# Nanobody designs against a Bacteroidota nucleoside 2-deoxyribosyltransferase domain-containing protein

The target was a nucleoside 2-deoxyribosyltransferase domain-containing protein from Bacteroidota, possibly a single domain of it.

Target sequence: MTAEKALSGLNIFNLRRKDWDNSWTQSIDNEQFCEQVNWELDAMEKADIILLFLSGESKSPISMMELGLFADSGKLMVCCEAGFWRKGNIDIVCKRKGIPQFQILSDLTSAVISDLNSRVIR

Starting nanobody (VHH): EVQLVESGGGVVQPGGSLRLSCVASRIDFRLSSMAWYRQTPGNQRDWLATIMSVGIPAYADSVKGRFTVSRDNAKNTVYLQMNSLRPEDTALYYCRDNRHDYWGQGTLVTVSS

The two are predicted to dock like this:
């Protein structure tokens, strides 16, 4: 997972699944794993915007859990691709919570970029 | 405690415009995302638009280009400007903040000749 720093005064967290270090035991008793997970959660708590992408070719159980954890935050923007195995659940939750949804990732990033450019012009 | 009061609905002809308002109280409005929904009888509420606390708007495909969501934090108010109205836009319209499972009375929009 990669965190992106703020542009023009917004702190934006990009929640995308990336290669994981398989040398770590994925347990609360593993200090490196625990520190990484807490760092990610802290970054989401500090962010102004959380960008969440669910690939149609992925299962992404951790991203789904994080969607639930931050559903009431007002900070989520979600792109869930048409092939995602649980897209129906994602769509219903986002609709219920008023979480902005995007069909393709470029639309999500364009919405953020358009807002940032509007702040610069002002 | 939390109050969300929608207003601005009415009867308009197809192609017309309306501006809905929603005044929120007893919430931390500046930190809230605000969303608009609509509902016809016998159907679930449909999400239309959200304006995030940081000011980024997002729209359902069915209203994109015709509706504009905006907010005035000084007045604790969110707006929905509705243009190019169609008969299928006839519904009861609601606003909502991101943290509450509260629905107000709504405001009725009727689009008919």
């Amino acid at each position: 997972m990669t965190a992106e720093k703020a542009l023009s005064g917004l702190n934006i967290f990009n929640l995308r699944r990336k290669d994981w270090d398989n040398s770590w035991t994925q347990s609360i008793d593993n200090e490196q794993f625990c520190e990484q997970v807490n760092w990610e959660l802290d970054a989401m708590e500090k962010a102004d915007i959380i960008l969440l992408f669910l690939s149609g070719e992925s299962k992404s159980p951790i991203s789904m859990m994080e969607l639930g954890l931050f559903a009431d935050s007002g900070k989520l923007m979600v792109c869930c691709e048409a092939g995602f195995w649980r897209k129906g659940n994602i769509d219903i939750v986002c609709k219920r919570k008023g979480i902005p949804q995007f069909q393709i990732l470029s639309d999500l990033t364009s919405a953020v970029i358009s807002d940032l450019n509007s702040r610069v012009i002002r | 405690e939390v109050q969300l009061v929608e207003s601005g609905g009415g009867v308009v002809q197809p192609g017309g415009s309306l501006r809905l308002s929603c005044v929120a109280s007893r919430i931390d409005f500046r930190l809230s995302s605000m969303a608009w929904y609509r509902q016809t009888p016998g159907n679930q509420r449909d999400w239309l638009a959200t304006i995030m606390s940081v000011g980024i708007p997002a729209y359902a495909d069915s209203v994109k280009g015709r509706f504009t969501v905006s907010r005035d934090n000084a007045k604790n108010t969110v707006y929905l400007q509705m243009n190019s109205l169609r008969p299928e836009d006839t519904a009861l319209y609601y606003c909502r903040d991101n943290r509450h499972d509260y629905w107000g009375q709504g405001t009725l929009v009727t689009v008919s000749s």

The site comprised strand residues Ile49, Leu76 and Met77, helical residues including Lys95 to Lys97, Asp115 and Leu116, and loop residues including Leu10, Asp48, Ala71 to Lys75, Gly98, Pro100 and Arg119. Numbering is sequential along each chain and follows no antibody scheme.

All structures and changes in binding described here were computed, and none was measured. Each design was made from, and compared with, the best so far, called the working design. Residues belong to the nanobody unless attributed to the target.

## Design 1

Val54 to Ile in CDR2, with Arg99 to Glu in CDR3, was predicted to be very harmful. Val54 had rested against target Leu10 and Ile49, while Arg99 grazed target Asp72. Isoleucine might have crowded the first spot, and glutamate might have been repelled at the second, but no reliable complex emerged to test either idea.

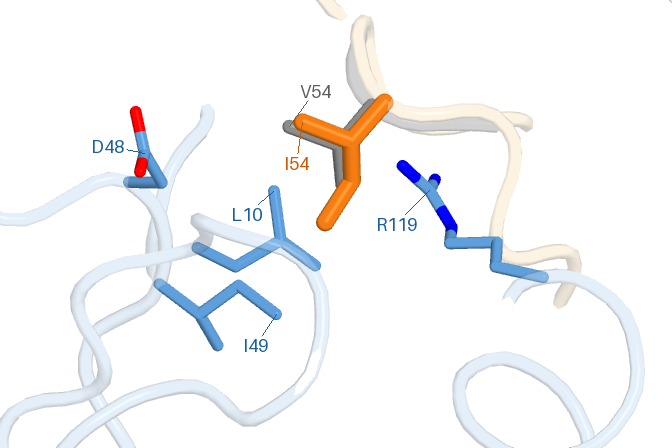
Val54 to Ile beside target Leu10, Asp48, Ile49 and Arg119, with the old side chain gray, the new one orange and target residues blue. Dashes in these pictures mark polar contacts in a single prediction; the text follows the consensus of the predictions, so the two can differ.

## Design 2

Ile56 to Pro in CDR2 and Arg99 to Asn gave a poorer predicted binder. The nanobody docked differently: position 56 left target Met77 and Asp115 for Ser106, and Asn99 met target Leu10 and hydrogen-bonded to the backbone of target Gly9. Proline may have distorted the loop, although either replacement could have caused the move.

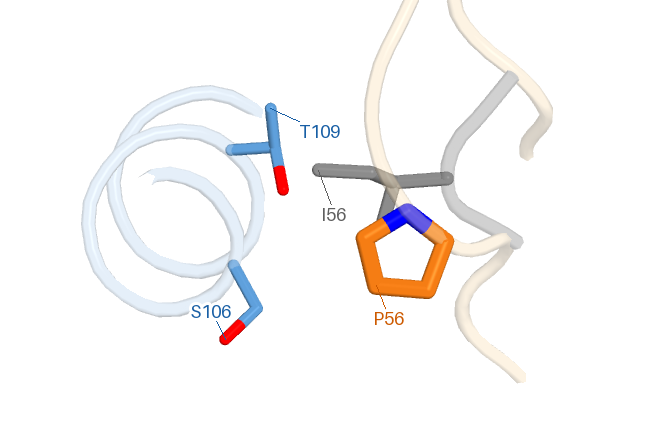
Ile56 to Pro near target Ser106 and Thr109, with the old binder laid onto the new pose.

## Design 3

Thr50 to Ser in CDR2, together with Arg96 to Leu in CDR3, was predicted to weaken binding sharply. Thr50 had hydrogen-bonded to the backbone of target Gly98 and touched target Pro100, and the nanobody's Arg96 had bonded to the backbone of the target's own Arg96. Serine lacks threonine's methyl group and leucine has no side-chain donor, so both losses may have mattered. The binding mode became uncertain.

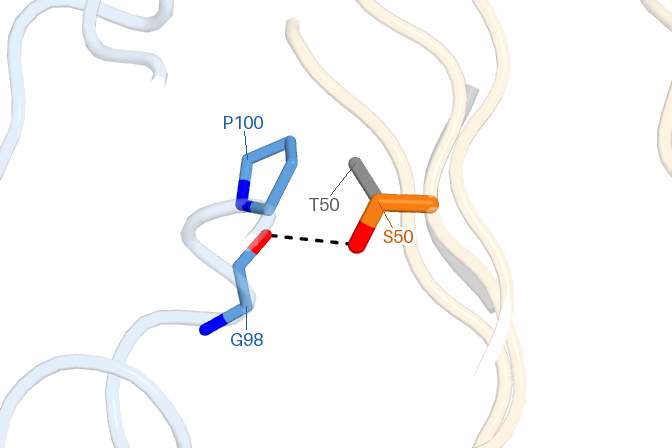
Thr50 to Ser beside target Gly98 and Pro100.

## Design 4

With Val54 to Phe and Arg96 to Trp, the modelled interaction got much weaker. The model could not place this nanobody with confidence. The rings may have been too bulky for valine's spot against target Leu10 and Ile49, or for arginine's approach to the target backbone.

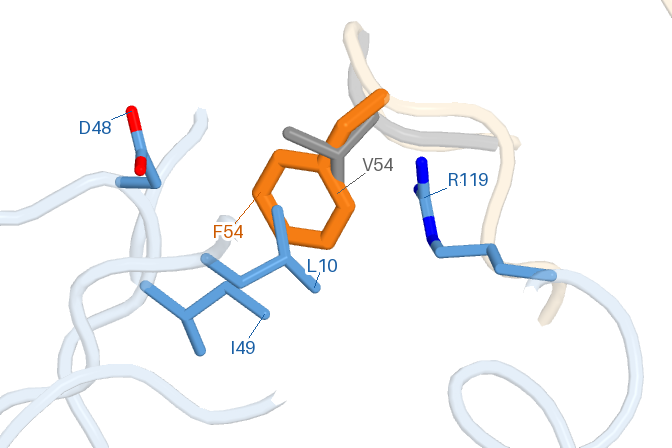
Val54 to Phe, laid onto the earlier pose, with target Leu10, Asp48, Ile49 and Arg119.

## Design 5

Met52 to Leu in CDR2 was predicted to boost binding. Leucine kept methionine's contacts with target Met77 and Pro100 but not the one with target Lys75. Elsewhere, Ile56 reached target Ile49, Pro57 met target Asp115 and framework Gln44 hydrogen-bonded to target Lys95, while Asn98 left target Gly74. The shorter, less flexible side chain probably let CDR2 settle against the hydrophobic surface. This became the working design.

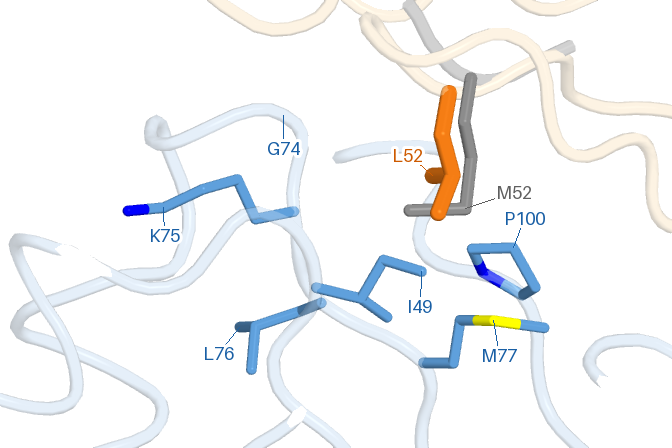
Met52 to Leu among target Ile49, Gly74, Lys75, Leu76, Met77 and Pro100.

## Design 6

Val54 to Ala and Pro57 to Arg, both in CDR2, were together predicted to be helpful. Ala54 retained valine's contact with target Ile49 and added Asp48, while the backbone hydrogen bond to target Arg119 passed from position 54 to Gly55. Where proline had merely leaned on target Asp115, arginine also formed a salt bridge with it and hydrogen-bonded to target Ser118, despite the like charge of target Arg119 nearby.

Leu52 also gained target Ile49, and Ile56 traded target Asp115 for Leu10. Closer seating and the new charge pair could each have contributed, and both replacements were carried forward.

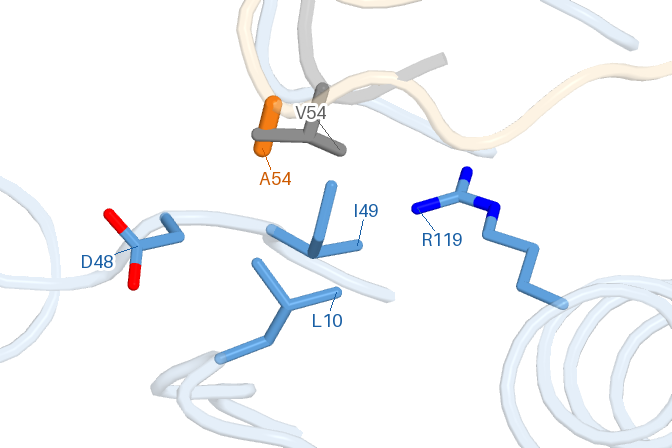
Val54 to Ala beside target Leu10, Asp48, Ile49 and Arg119.

## Design 7

Leu52 to Tyr was predicted to diminish binding greatly. Leucine had lain against target Ile49 and Met77, and tyrosine yielded no dependable arrangement of the two proteins. A spot that accepted methionine and preferred leucine probably had no room for a rigid ring with a polar tip.

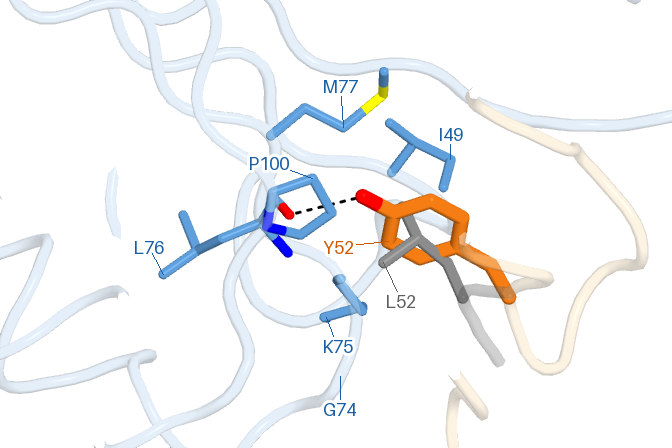
Leu52 to Tyr with target Ile49, Gly74, Lys75, Leu76, Met77 and Pro100.

## Design 8

Ile56 to Phe made a poorer predicted binder. Isoleucine had by then nestled among target Leu10, Ile49, Met77 and Leu116. Phenylalanine lost Met77, kept the others and extended to target Val112, Asp115 and Arg119. Its wider reach did not help, suggesting that shape mattered as well as hydrophobicity.

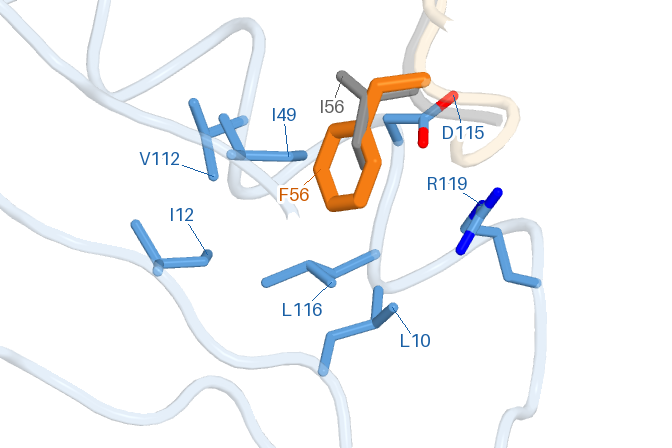
Ile56 to Phe among target Leu10, Ile12, Ile49, Val112, Asp115, Leu116 and Arg119.

## Design 9

Leu31 to Asn in CDR1 was predicted to be harmless, leaving binding about the same. Leucine had only brushed target Ser73 and Gly74, and asparagine brushed Ser73 alone. Such a peripheral position apparently tolerated either chemistry. The working design kept leucine.

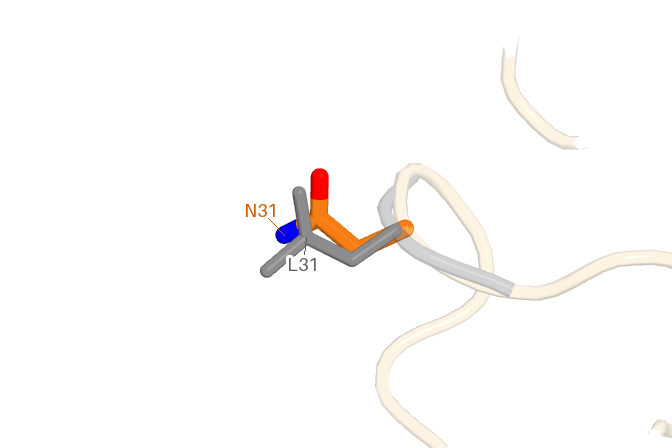
Leu31 to Asn, with no target residue close enough to be drawn.

## Design 10

The modelled interaction got far weaker with Ala35 to Leu in CDR1 and Ala54 to Asp. Ala35 had just skimmed target Gly98, and Ala54 had lain against target Asp48 and Ile49. Leucine may have been too large, and aspartate would have put like charges side by side. No credible complex was obtained, and the two effects could not be separated.

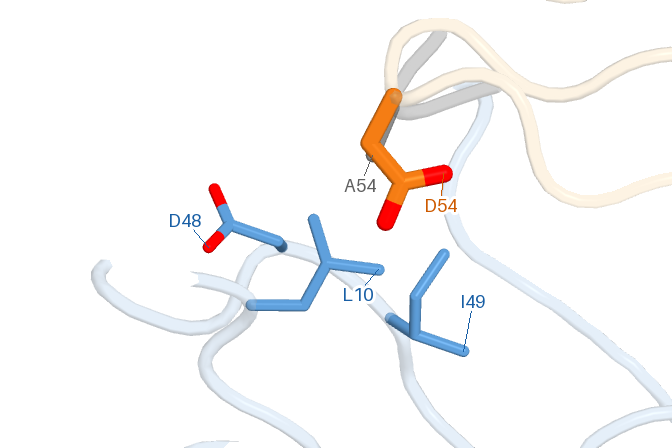
Ala54 to Asp, laid onto the earlier pose, with target Leu10, Asp48 and Ile49.

## Design 11

Thr50 to Asn alone was predicted to be highly harmful. The docking became unreliable, although asparagine can also donate hydrogen bonds. Threonine's compact pairing of hydroxyl and methyl probably suited the backbone of target Gly98 and the ring of target Pro100 at once, a reading consistent with the serine in design 3.

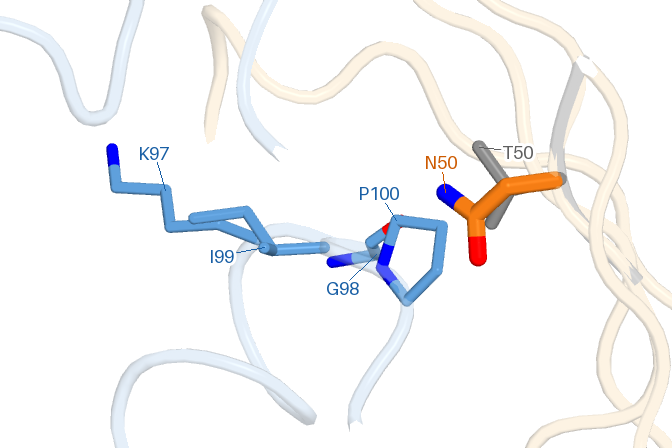
Thr50 to Asn, laid onto the earlier pose, with target Lys97, Gly98, Ile99 and Pro100.

## Design 12

Ser53 to Val in CDR2, combined with Asp101 to Pro in CDR3, was predicted to strengthen binding. Valine preserved the main-chain hydrogen bond with target Gly74 and exchanged serine's side-chain bond to that residue for nonpolar contact. Proline gave up aspartate's salt bridge with target Arg96 and scarcely reached it.

Losing these polar bonds did not explain the gain. Valine's fit or a stiffer CDR3 might have, but neither replacement was tried alone. Both entered the working design.

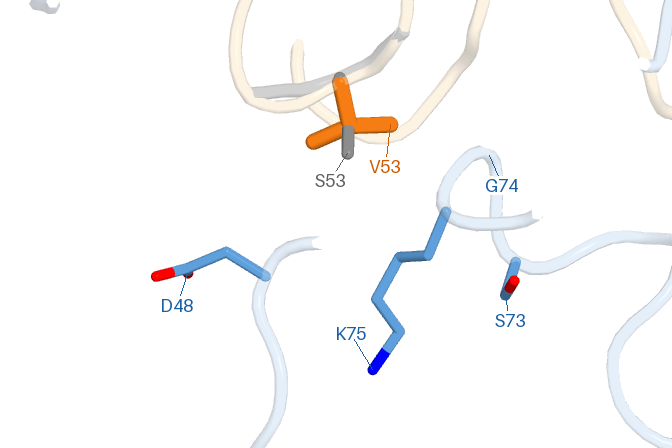
Ser53 to Val beside target Asp48, Ser73, Gly74 and Lys75.

## Design 13

Ile56 to Gln was predicted to weaken binding substantially. Glutamine stayed against target Ile49 and Met77 and hydrogen-bonded to target Asp115, but lost target Leu10 and Leu116. Leu52 and Ala54 also came away from target Ile49. The new polar bond apparently could not compensate for a loosened hydrophobic cluster.

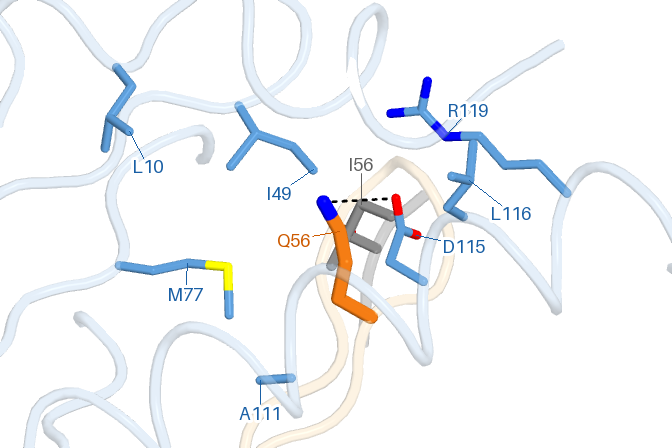
Ile56 to Gln among target Leu10, Ile49, Met77, Ala111, Asp115, Leu116 and Arg119.

## Design 14

Arg57 to Lys with Arg99 to Asn produced a much poorer predicted binder. Arg57 had held target Asp115 through a salt bridge, close contact and a hydrogen bond from its own backbone, and Arg99 had come to rest on target Asp72. The variant had no well-defined placement. Lysine kept the charge, so the loss might have reflected the missing guanidinium group at 57, the change at 99, or both.

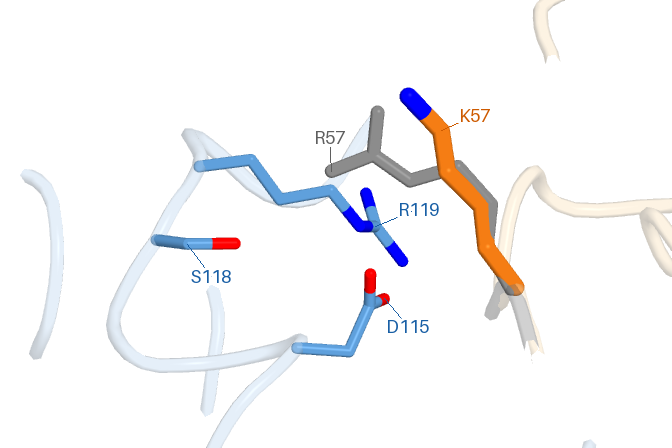
Arg57 to Lys, laid onto the earlier pose, with target Asp115, Ser118 and Arg119.

## Design 15

Ser33 to Asn in CDR1 and Arg57 to Gln were predicted to diminish binding severely. Ser33 had sat against target Gly74, where a larger side chain might not fit, and neutral glutamine could not reproduce the salt bridge to target Asp115. Without a trustworthy complex, both explanations remained tentative.

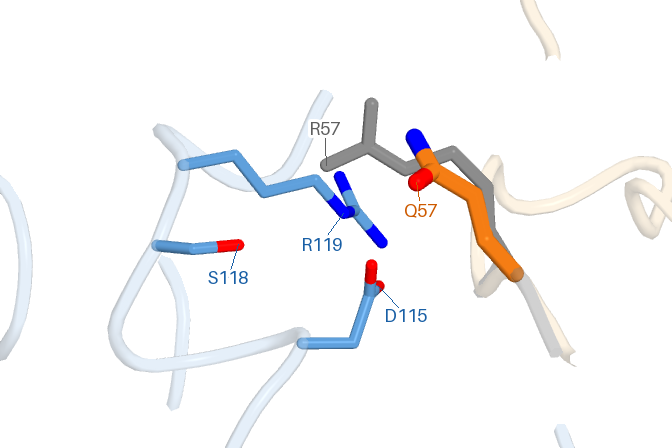
Arg57 to Gln, laid onto the earlier pose, with target Asp115, Ser118 and Arg119.

## Design 16

After Gly55 to Tyr in CDR2, the modelled interaction got considerably weaker. Position 55 kept its backbone hydrogen bond to target Arg119, but the ring added no contact, and Arg57 lost its backbone bond to target Asp115. Glycine may have permitted a loop conformation that tyrosine strained.

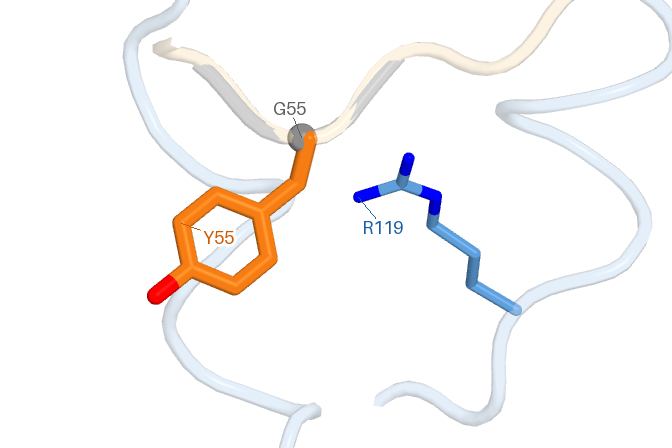
Gly55 to Tyr beside target Arg119.

## Design 17

Ile56 to Asn, paired with Asn98 to Leu in CDR3, was predicted to be very harmful. No convincing binding mode was found. Asparagine brought a polar group to the patch of target Leu10, Ile49, Met77 and Leu116, as glutamine had in design 13. Leucine also removed the amide through which Asn98 had bonded to the backbone of target Asp72, so both replacements were plausible causes.

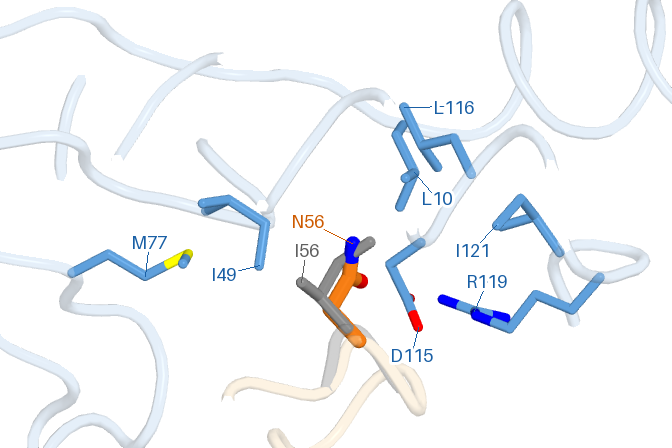
Ile56 to Asn, laid onto the earlier pose, with target Leu10, Ile49, Met77, Asp115, Leu116, Arg119 and Ile121.

## Design 18

Ala54 to Ser and Arg57 to Tyr were predicted to weaken binding greatly. Serine added a hydroxyl where alanine had touched target Asp48 and Ile49, and tyrosine removed the charge that paired with target Asp115. The complex could not be modelled reliably, and either change might have been responsible.

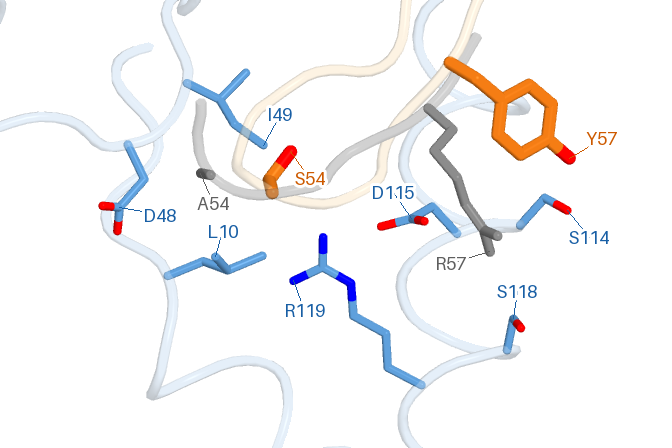
Ala54 to Ser and Arg57 to Tyr with target Leu10, Asp48, Ile49, Ser114, Asp115, Ser118 and Arg119.

## The final design and what the target favors

Design 12 was the best overall, a far better predicted binder than the start, with a confidently modelled interface. It carried Met52 to Leu, Ser53 to Val, Val54 to Ala, Pro57 to Arg and Asp101 to Pro.

Final sequence: EVQLVESGGGVVQPGGSLRLSCVASRIDFRLSSMAWYRQTPGNQRDWLATILVAGIRAYADSVKGRFTVSRDNAKNTVYLQMNSLRPEDTALYYCRDNRHPYWGQGTLVTVSS

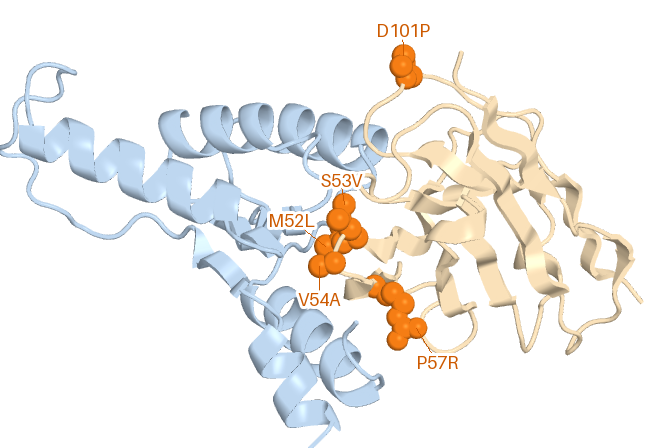
The whole final complex, with the target pale blue, the binder pale orange and side chains that differ from the start as orange spheres.

The predictions favored an interface centered on CDR2. Aliphatic side chains, Leu52 and Ile56, covered the target's hydrophobic surface of Leu10, Ile49, Met77, Pro100 and Leu116. Thr50 bridged target Gly98 and Pro100, and glycine suited position 55. A small nonpolar residue at 54, arginine at 57 facing target Asp115, valine at 53 and proline at 101 were also favored, though only as parts of paired changes.

Framework Tyr37, Gln44 and Arg45 hydrogen-bonded to target Lys95, Trp47 lay against target Pro100, and Asn98 and Arg99 met target Asp72. None of these was varied alone. Peripheral position 31 accepted either leucine or asparagine.

The predictions argued most directly against aromatic rings at 52, 55 and 56, a polar amide at 56, and asparagine at 50. With less certainty, they also disfavored bulk or polarity at 54 and the loss of arginine at 57 or 99.